Substitutions in a minibinder against a bacterial short-chain dehydrogenase

The target was a bacterial short-chain dehydrogenase.

Target sequence: MAGELGGADVAVAVEADVTSEAAVAAAVRRAVLAFGGVDLVVNNAGLSISKPLLETTEADWDLQHDVMAKGSFLVSRAAVRVMTAQGMGGDIVYISSKNSLFAGPDNVAYGAAKADQAHQVRLLAAELGGHGIRVNGVNPDGVVRGSGIFAGGWGAQRAAVYGVPEERLGEFYAQRTLLKREVLPEHVANAVLVLTGGELSHTTGLHIPVDAGVAAAFLR

Starting binder sequence: FRAFKVLKDLLRDAERILAKRSKNFKELKELIDKIGESFHDIVMAAGREPRSWEEFQKIMKILKEKFKNSKYYKEFSEAFKEAARERGYTIDD

In silico complex, binder last:
Amino acid sequence: MAGELGGADVAVAVEADVTSEAAVAAAVRRAVLAFGGVDLVVNNAGLSISKPLLETTEADWDLQHDVMAKGSFLVSRAAVRVMTAQGMGGDIVYISSKNSLFAGPDNVAYGAAKADQAHQVRLLAAELGGHGIRVNGVNPDGVVRGSGIFAGGWGAQRAAVYGVPEERLGEFYAQRTLLKREVLPEHVANAVLVLTGGELSHTTGLHIPVDAGVAAAFLR
Amino acid sequence: FRAFKVLKDLLRDAERILAKRSKNFKELKELIDKIGESFHDIVMAAGREPRSWEEFQKIMKILKEKFKNSKYYKEFSEAFKEAARERGYTIDD
Repeated sequence: MAGELGGADVAVAVEADVTSEAAVAAAVRRAVLAFGGVDLVVNNAGLSISKPLLETTEADWDLQHDVMAKGSFLVSRAAVRVMTAQGMGGDIVYISSKNSLFAGPDNVAYGAAKADQAHQVRLLAAELGGHGIRVNGVNPDGVVRGSGIFAGGWGAQRAAVYGVPEERLGEFYAQRTLLKREVLPEHVANAVLVLTGGELSHTTGLHIPVDAGVAAAFLR
Repeated sequence: FRAFKVLKDLLRDAERILAKRSKNFKELKELIDKIGESFHDIVMAAGREPRSWEEFQKIMKILKEKFKNSKYYKEFSEAFKEAARERGYTIDD
């Protein structure tokens, strides 16, 4: 399991067990020493186990919450300790999901963990603004290629739910969007760059959808 | 003043100097890593990064006392002072 950390002018994915406080602390320390500080953290670790409620085990629930809810908290807390000691502000970006807000089938543990992450964004934005630390989220949907979520058999489970072949799942998600386009990891990365590139300096607590237009997930 | 950046730059420069001149570079690299980790840990315990070269040196004095009995500390210290001079820092005792 992995979190992502970045210093000034450099962003590097750092592999760490985000469910372990000691592993997170060591990873952040390594980043500080390698880069001379930490200015940006991207909480991107995640996994999904798609099951009906009655088939969702306590273990399924715990794993998803430990990685996504607890893991992002541990990473954010460790990063904030460095950012506040530095006194130069910073950015935290959560890679959340439309499922933090939109109710889909067979997804109670994943959706709940993503809703936890989404609310962490709001809570931390409110608390950390006085330190010049911005906290924002990106809500992707339908990122099939290059997503670790589909590597765990999740794609076959979702394909069966929608009645399509697994290899056409990305095309299926694209056709459900207003733009009729597949969402790729690079599109999520671009949203992170925009949030952290300096042009949105007065933006905190925002969730940016990167889903090619999913009207059911629109919020005002 | 960005103390973690200054630390990284000076430790990297000291490492470069020692790689060129020392038979014991592996052991010196291990010492450099421990010093960097100790600097980080002192800053985290204090909750505030040094805001000046003077404050930075106070932490380095604490680390000197911690590591001065290490077999390789003297060699590290000379390289570190050289690295600091190359970057224009005035070295106090």

Nothing here was measured experimentally; all structures and effects on binding were computed.

The first variant was E37Y+E49S. Binder E37, in helix 2, lay against target R29, while binder E49, in a loop, touched target Q86 and formed a backbone-to-backbone hydrogen bond with target A85. When the pair was introduced, predicted binding improved. Y37 reached target L33 as well as R29, and S49 kept the backbone bond while adding one from its side chain to the A85 backbone. Binder F4 also gained target G37, and binder R51 bonded to the target Q86 backbone. Either the broad ring or the short hydroxyl may have helped. This variant became the parent, the design on which further substitutions were made.

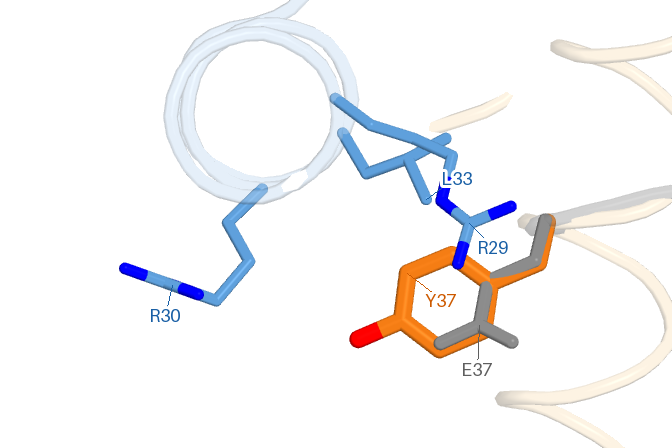
E37Y beside target R29, R30 and L33, with the old side chain gray, the new one orange and target residues blue. Only one of the repeated predictions is pictured each time, with dashes for its possible hydrogen bonds; some don't hold up in repeat predictions, and the text doesn't count them.

R48V changed a binder loop residue that only grazed target A85. With it in place, predicted binding was much weaker than for the parent. V48 settled against target R29 and L33 as the binder shifted, and binder F4, K8 and R51 lost their contacts with target G37, A34 and Q86, respectively. The new contacts apparently did not repay that displacement.

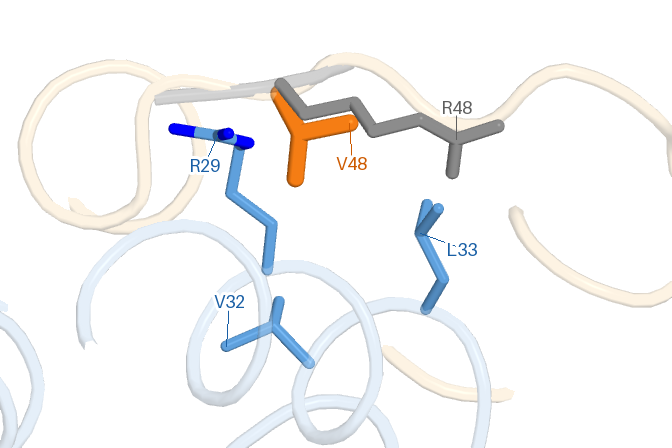
R48V near target R29, V32 and L33, with the old binder laid onto the new pose.

K8Y replaced a lysine in binder helix 1 that rested along target A34, F35 and G36. The substitution presumably made the binder far inferior to the parent. The model could no longer place it reliably on the target. A flexible lysine may have followed this end of the target helix in a way that a rigid ring could not.

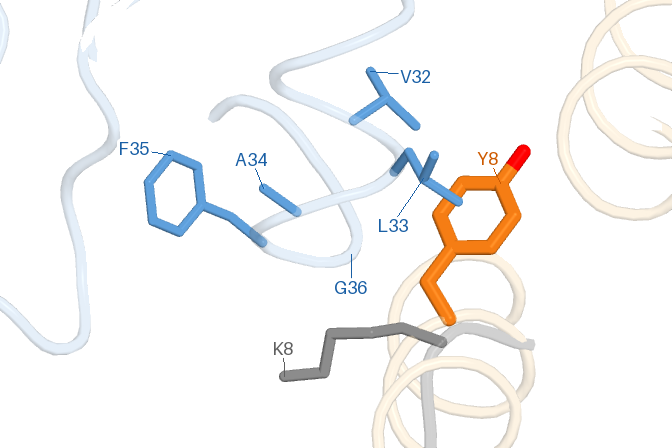
K8Y with target V32, L33, A34, F35 and G36.

K5L+G36W altered both binder helices. K5 shared a backbone hydrogen bond with target G36, and the binder's own G36 sat at the edge of target L33. This variant plausibly bound much worse, according to the prediction, and had no dependable binding position. Leucine could in principle have kept a backbone bond, so crowding by tryptophan was a possible cause, but neither substitution was tried alone.

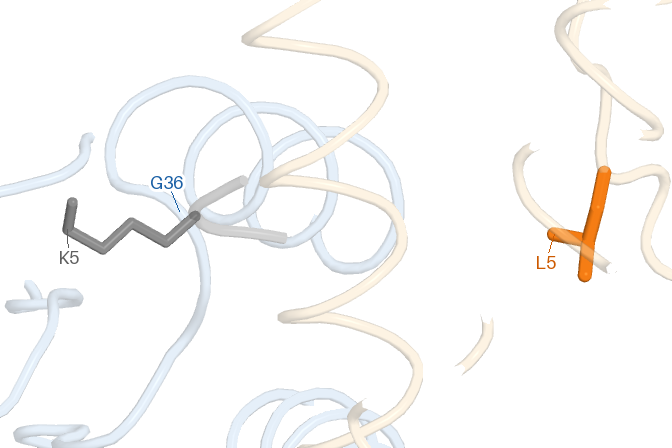
K5L near target G36, with the variant laid onto the parent's pose.

Next came L7M+D41H. Binder L7 had only marginal contact with target L33, whereas binder D41 formed a salt bridge with target R29. Predicted binding was greatly diminished, and the arrangement of the complex became uncertain. Histidine lacked the negative charge that complemented the arginine, a likely cost, although M7 could also have contributed.

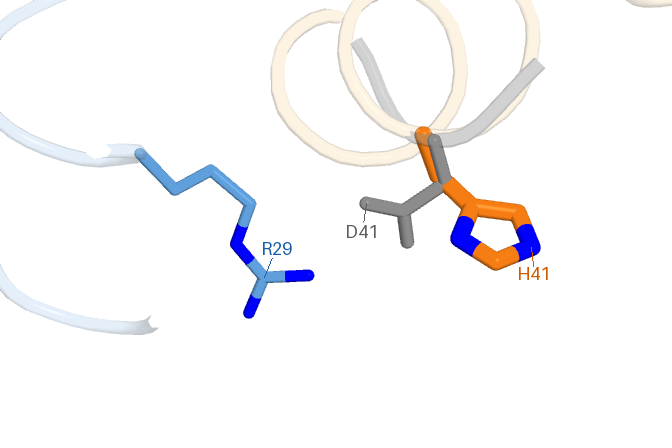
D41H near target R29, with the variant superposed on the parent's pose.

F1Y+R48K changed two binder loop residues that brushed target M88 and A85, respectively. The computed verdict was much weaker binding than the parent's. No credible complex emerged. Both substitutions were conservative and both positions peripheral, so the contacts did not explain the result.

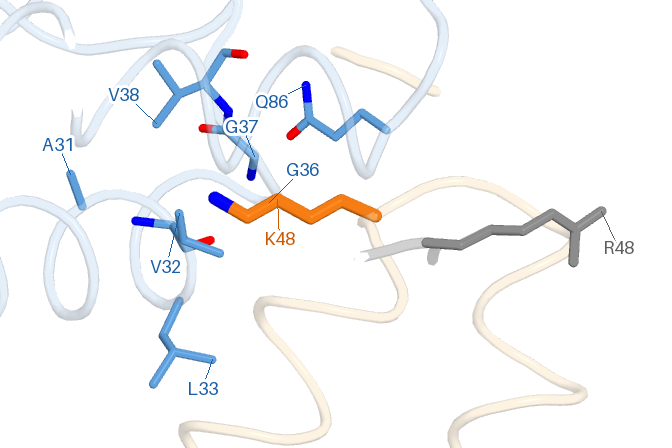
R48K with target V32, L33, G36 and Q86 among the residues drawn, the variant laid onto the parent's pose.

R2F replaced a binder loop arginine that formed a salt bridge with target D39 and leaned on target M88. When it was introduced into the parent, predicted binding weakened. F2 still touched M88, and binder M44 picked up target R81, but the salt bridge was gone. This suggested that the charge at position 2 supplied something that nonpolar contact could not replace.

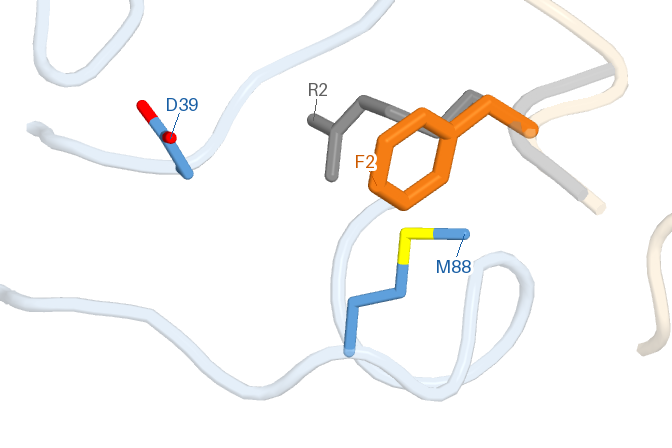
R2F beside target D39 and M88.

R51K shortened a binder loop residue that hydrogen-bonded to the backbone of target A85 and Q86. With lysine in place, modelled binding was weaker than for the parent. K51 held only the bond to Q86. Arginine's branched guanidinium group can span neighboring carbonyls, which probably suited this site better than lysine's single amino group.

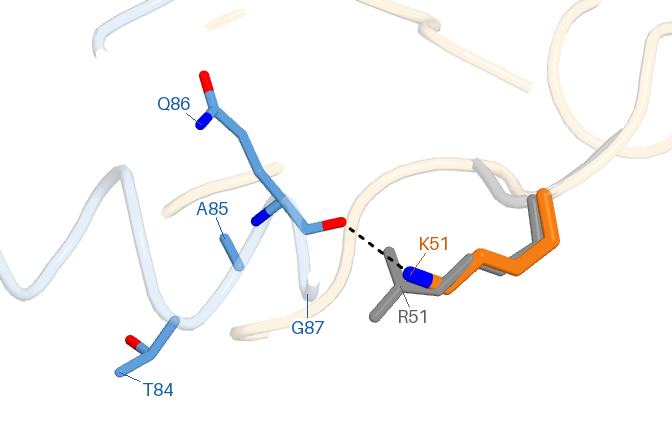
R51K with target T84, A85, Q86 and G87.

H40Y changed a residue of binder helix 2 that lay against target R29 and V32. By the prediction, it made the binder superior to the parent. Y40 kept those contacts and extended to target V82. The longer aromatic side chain probably covered more of the nonpolar surface between the two target helices. This variant, carrying E37Y+H40Y+E49S, became the new parent.

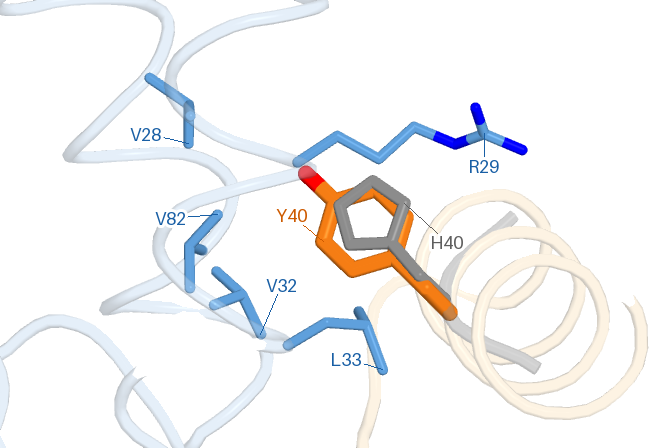
H40Y among target V28, R29, V32, L33 and V82.

In M44W+S49L, the outgoing binder methionine touched target R81 and V82, and the serine hydrogen-bonded to the target A85 backbone. The calculation suggested a much poorer binder. W44 added contact with A85, and L49 lay against A85 and Q86 without the serine's hydrogen bonds. Binder F4, K8 and Y40 also lost target Q86, A34 and V82, respectively. The extra bulk may have pried the surfaces apart, though the two substitutions could not be judged separately.

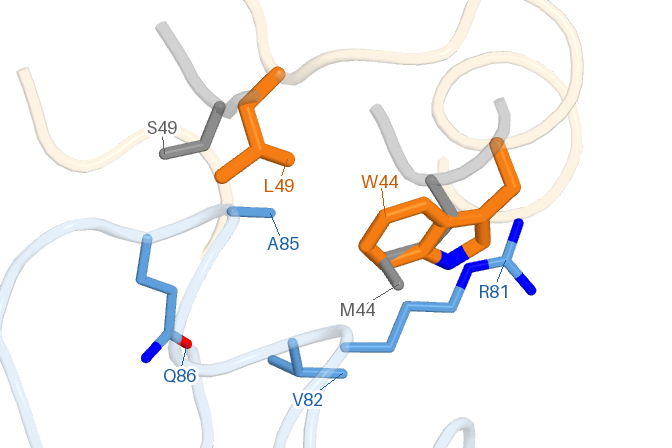
M44W+S49L beside target R81, V82, A85 and Q86.

K8W+V43Y followed, replacing the binder lysine along target A34, F35 and G36 and a binder valine that just reached target A85. Predicted binding was sharply reduced. The binder found no convincing placement. This echoed K8Y and fitted the idea that rings were poorly accommodated at position 8, although Y43 may have added its own strain.

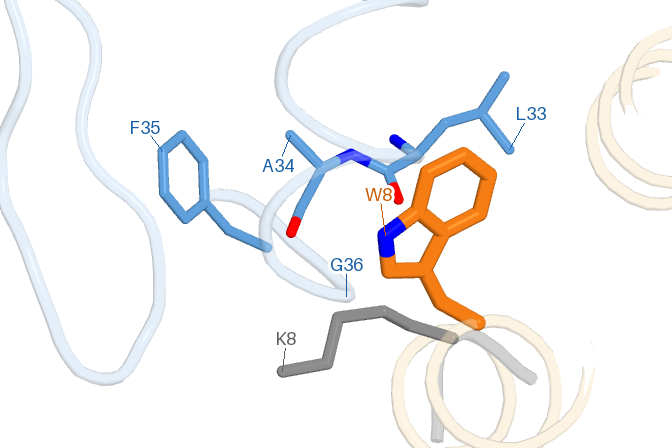
K8W with target L33, A34, F35 and G36.

K8R+S49N changed the same lysine, together with the binder serine bonded to target A85. The prediction was for weakened binding relative to the parent. R8 kept the lysine's contacts and added a hydrogen bond to the target F35 backbone. N49 retained the backbone-to-backbone bond and touched target A85 and Q86, but lacked the serine's side-chain bond. That loss may have outweighed the gain, though R8 could not be cleared of blame.

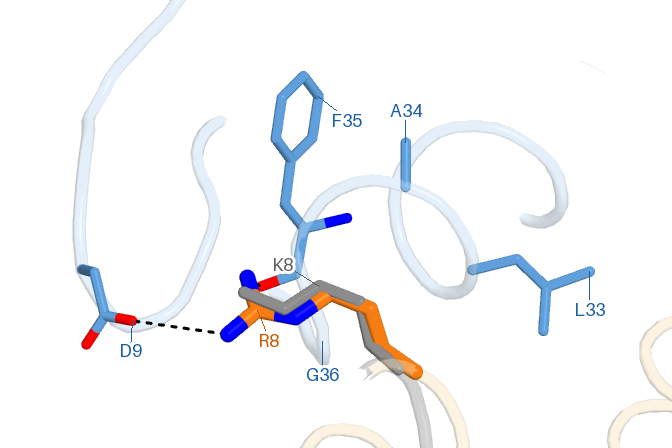
K8R with target D9, L33, A34, F35 and G36.

R12D+D41N replaced a binder arginine on the fringe of target A34 and the binder aspartate paired with target R29. When both were introduced, predicted binding fell steeply. D12 made no lasting contact, N41 hardly reached R29, and binder Y40 lost target V82. Asparagine is close to aspartate in shape but neutral, so the missing charge was a likely cause, with the charge reversal at position 12 as another candidate.

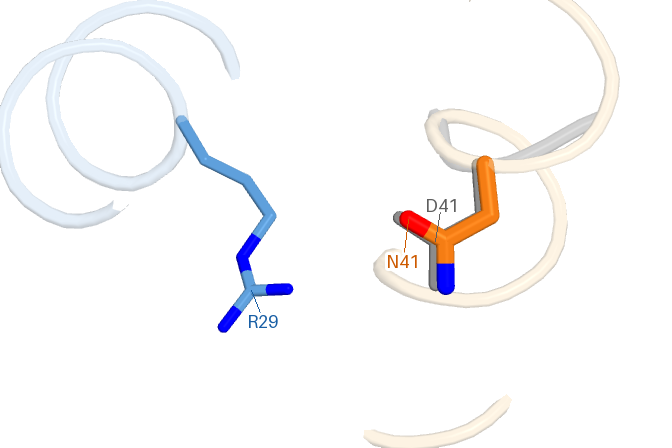
D41N beside target R29.

K8E+Y40W changed the binder lysine along target A34 to G36 and the binder tyrosine against target R29, V32 and V82. With these in place, computed binding was weaker than for the parent. E8 touched only A34. W40 kept the tyrosine's contacts and added target L33, but the salt bridge from binder D41 to target R29 disappeared. The larger ring may have disturbed that pair, and glutamate may have been unwelcome near the carbonyls ending the target helix.

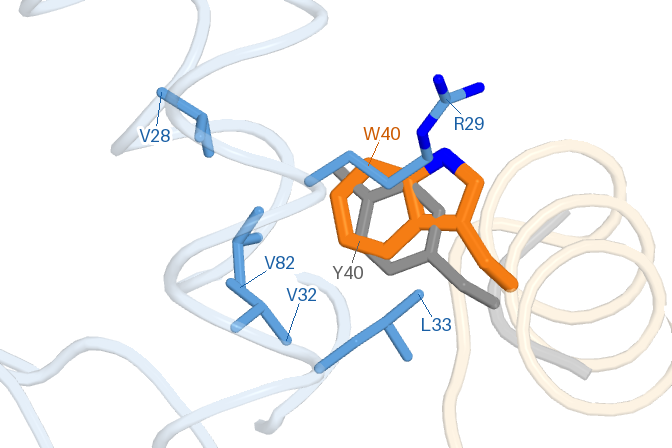
Y40W among target V28, R29, V32, L33 and V82.

R12Y+Y40E again changed the binder arginine that skimmed target A34, along with the tyrosine covering target R29, V32 and V82. The pair was expected to leave the binder far inferior to the parent. Its position on the target was unresolved. Although glutamate might have paired with R29, it probably put a charge against the two valines; the part played by Y12 remained unknown.

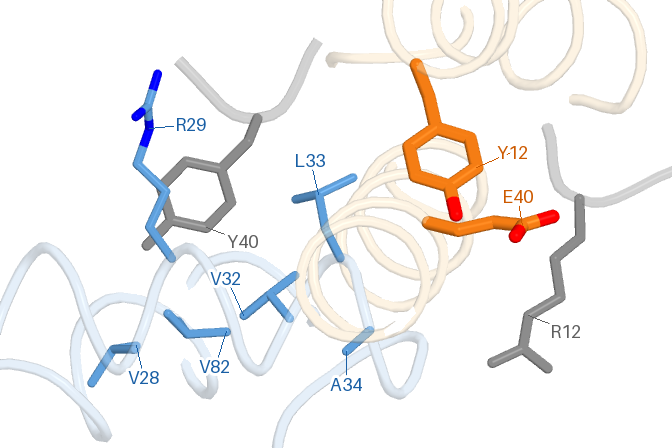
Y40E+R12Y with target R29, V32, A34 and V82 among the residues drawn, the variant laid onto the parent's pose.

Y37Q+Y40I replaced two binder tyrosines, Y37 lying over target R29, R30 and L33, and Y40 over target R29, V32 and V82. In the model, this variant bound much worse. Q37 kept only L33, while I40 touched V32 and L33. Neither reached R29, and the contacts with R30 and V82 were lost too. Flat rings can lie along an arginine side chain, and the smaller replacements apparently could not provide that coverage.

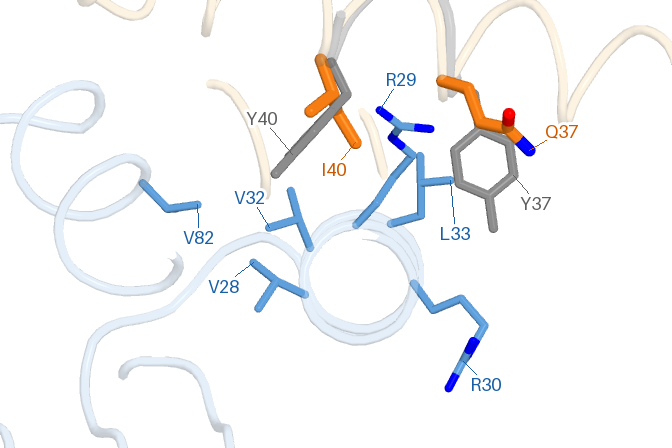
Y40I+Y37Q with target V28, R29, R30, V32, L33 and V82.

R2M+D41W exchanged binder R2, which paired with target D39 and touched target M88, and binder D41, which paired with target R29. Predicted binding was severely diminished, and no trustworthy binding mode remained. Neither replacement could form a salt bridge, so the loss of both charge pairs was a reasonable explanation, perhaps compounded by the bulk of tryptophan.

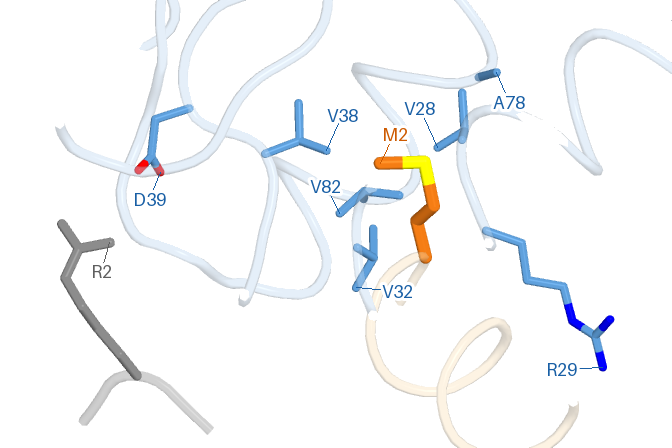
R2M with target V32, V38 and D39 among the residues drawn, the variant superposed on the parent's pose.

K8F+Y40W changed the binder lysine along target A34 to G36 and the tyrosine over target R29, V32 and V82. Binding was predicted to be much weaker than the parent's. F8 moved to target V32 and L33, and binder R12 gained a hydrogen bond to the L33 backbone. W40 kept the tyrosine's contacts, but the salt bridge from binder D41 was again absent, pointing to the shared tryptophan. Since K8E+Y40W had suffered less, phenylalanine seemed the poorer choice at position 8 in this setting.

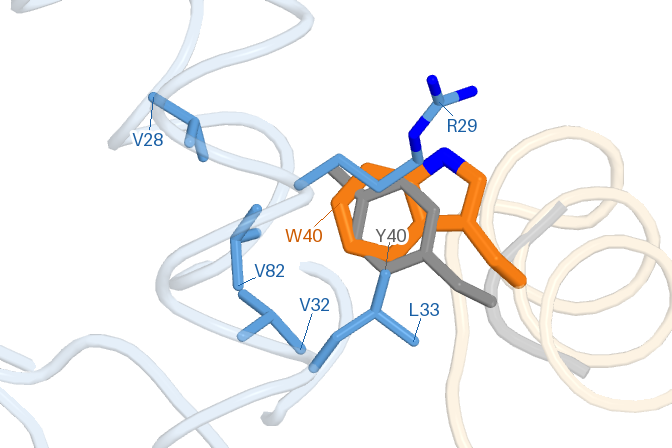
Y40W with target V28, R29, V32, L33 and V82.

The best design overall was therefore E37Y+H40Y+E49S, which had a confidently modelled interface and was predicted to bind far better than the starting binder.

Final binder sequence: FRAFKVLKDLLRDAERILAKRSKNFKELKELIDKIGYSFYDIVMAAGRSPRSWEEFQKIMKILKEKFKNSKYYKEFSEAFKEAARERGYTIDD

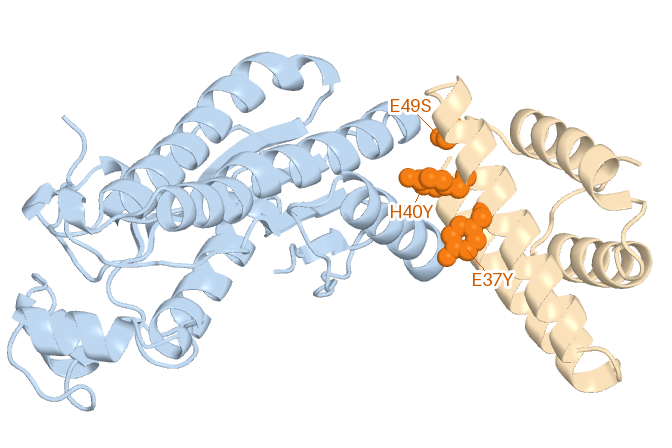
The whole final complex, with the target pale blue, the binder pale orange and side chains that differ from the start as orange spheres.

Taken together, the predictions favored a binder that covered the target patch of R29, V32, L33 and V82 with tyrosines at positions 37 and 40, flanked by M44 against target R81 and V82. Of these, only Y40 had its benefit shown in isolation. They also favored complementary charges, with binder R2 facing target D39 and, on evidence from paired substitutions, binder D41 facing target R29. The target backbone at A85 and Q86 was best served by a small hydrogen-bonding serine at position 49 and an arginine at 51. Around target A34 to G36, the preferred arrangement kept the flexible binder K8, the backbone bond from K5 and the ring of F4, which also reached target V32 and Q86.

The predictions argued against aromatic residues at binder position 8, removal of either salt bridge, and replacement of R48 despite its slight contact. Variants with tryptophan, glutamate or isoleucine at position 40, or with added bulk at 44 and 49, also fared worse, though always as paired substitutions. New contacts were repeatedly insufficient when they came at the expense of existing salt bridges or hydrogen bonds.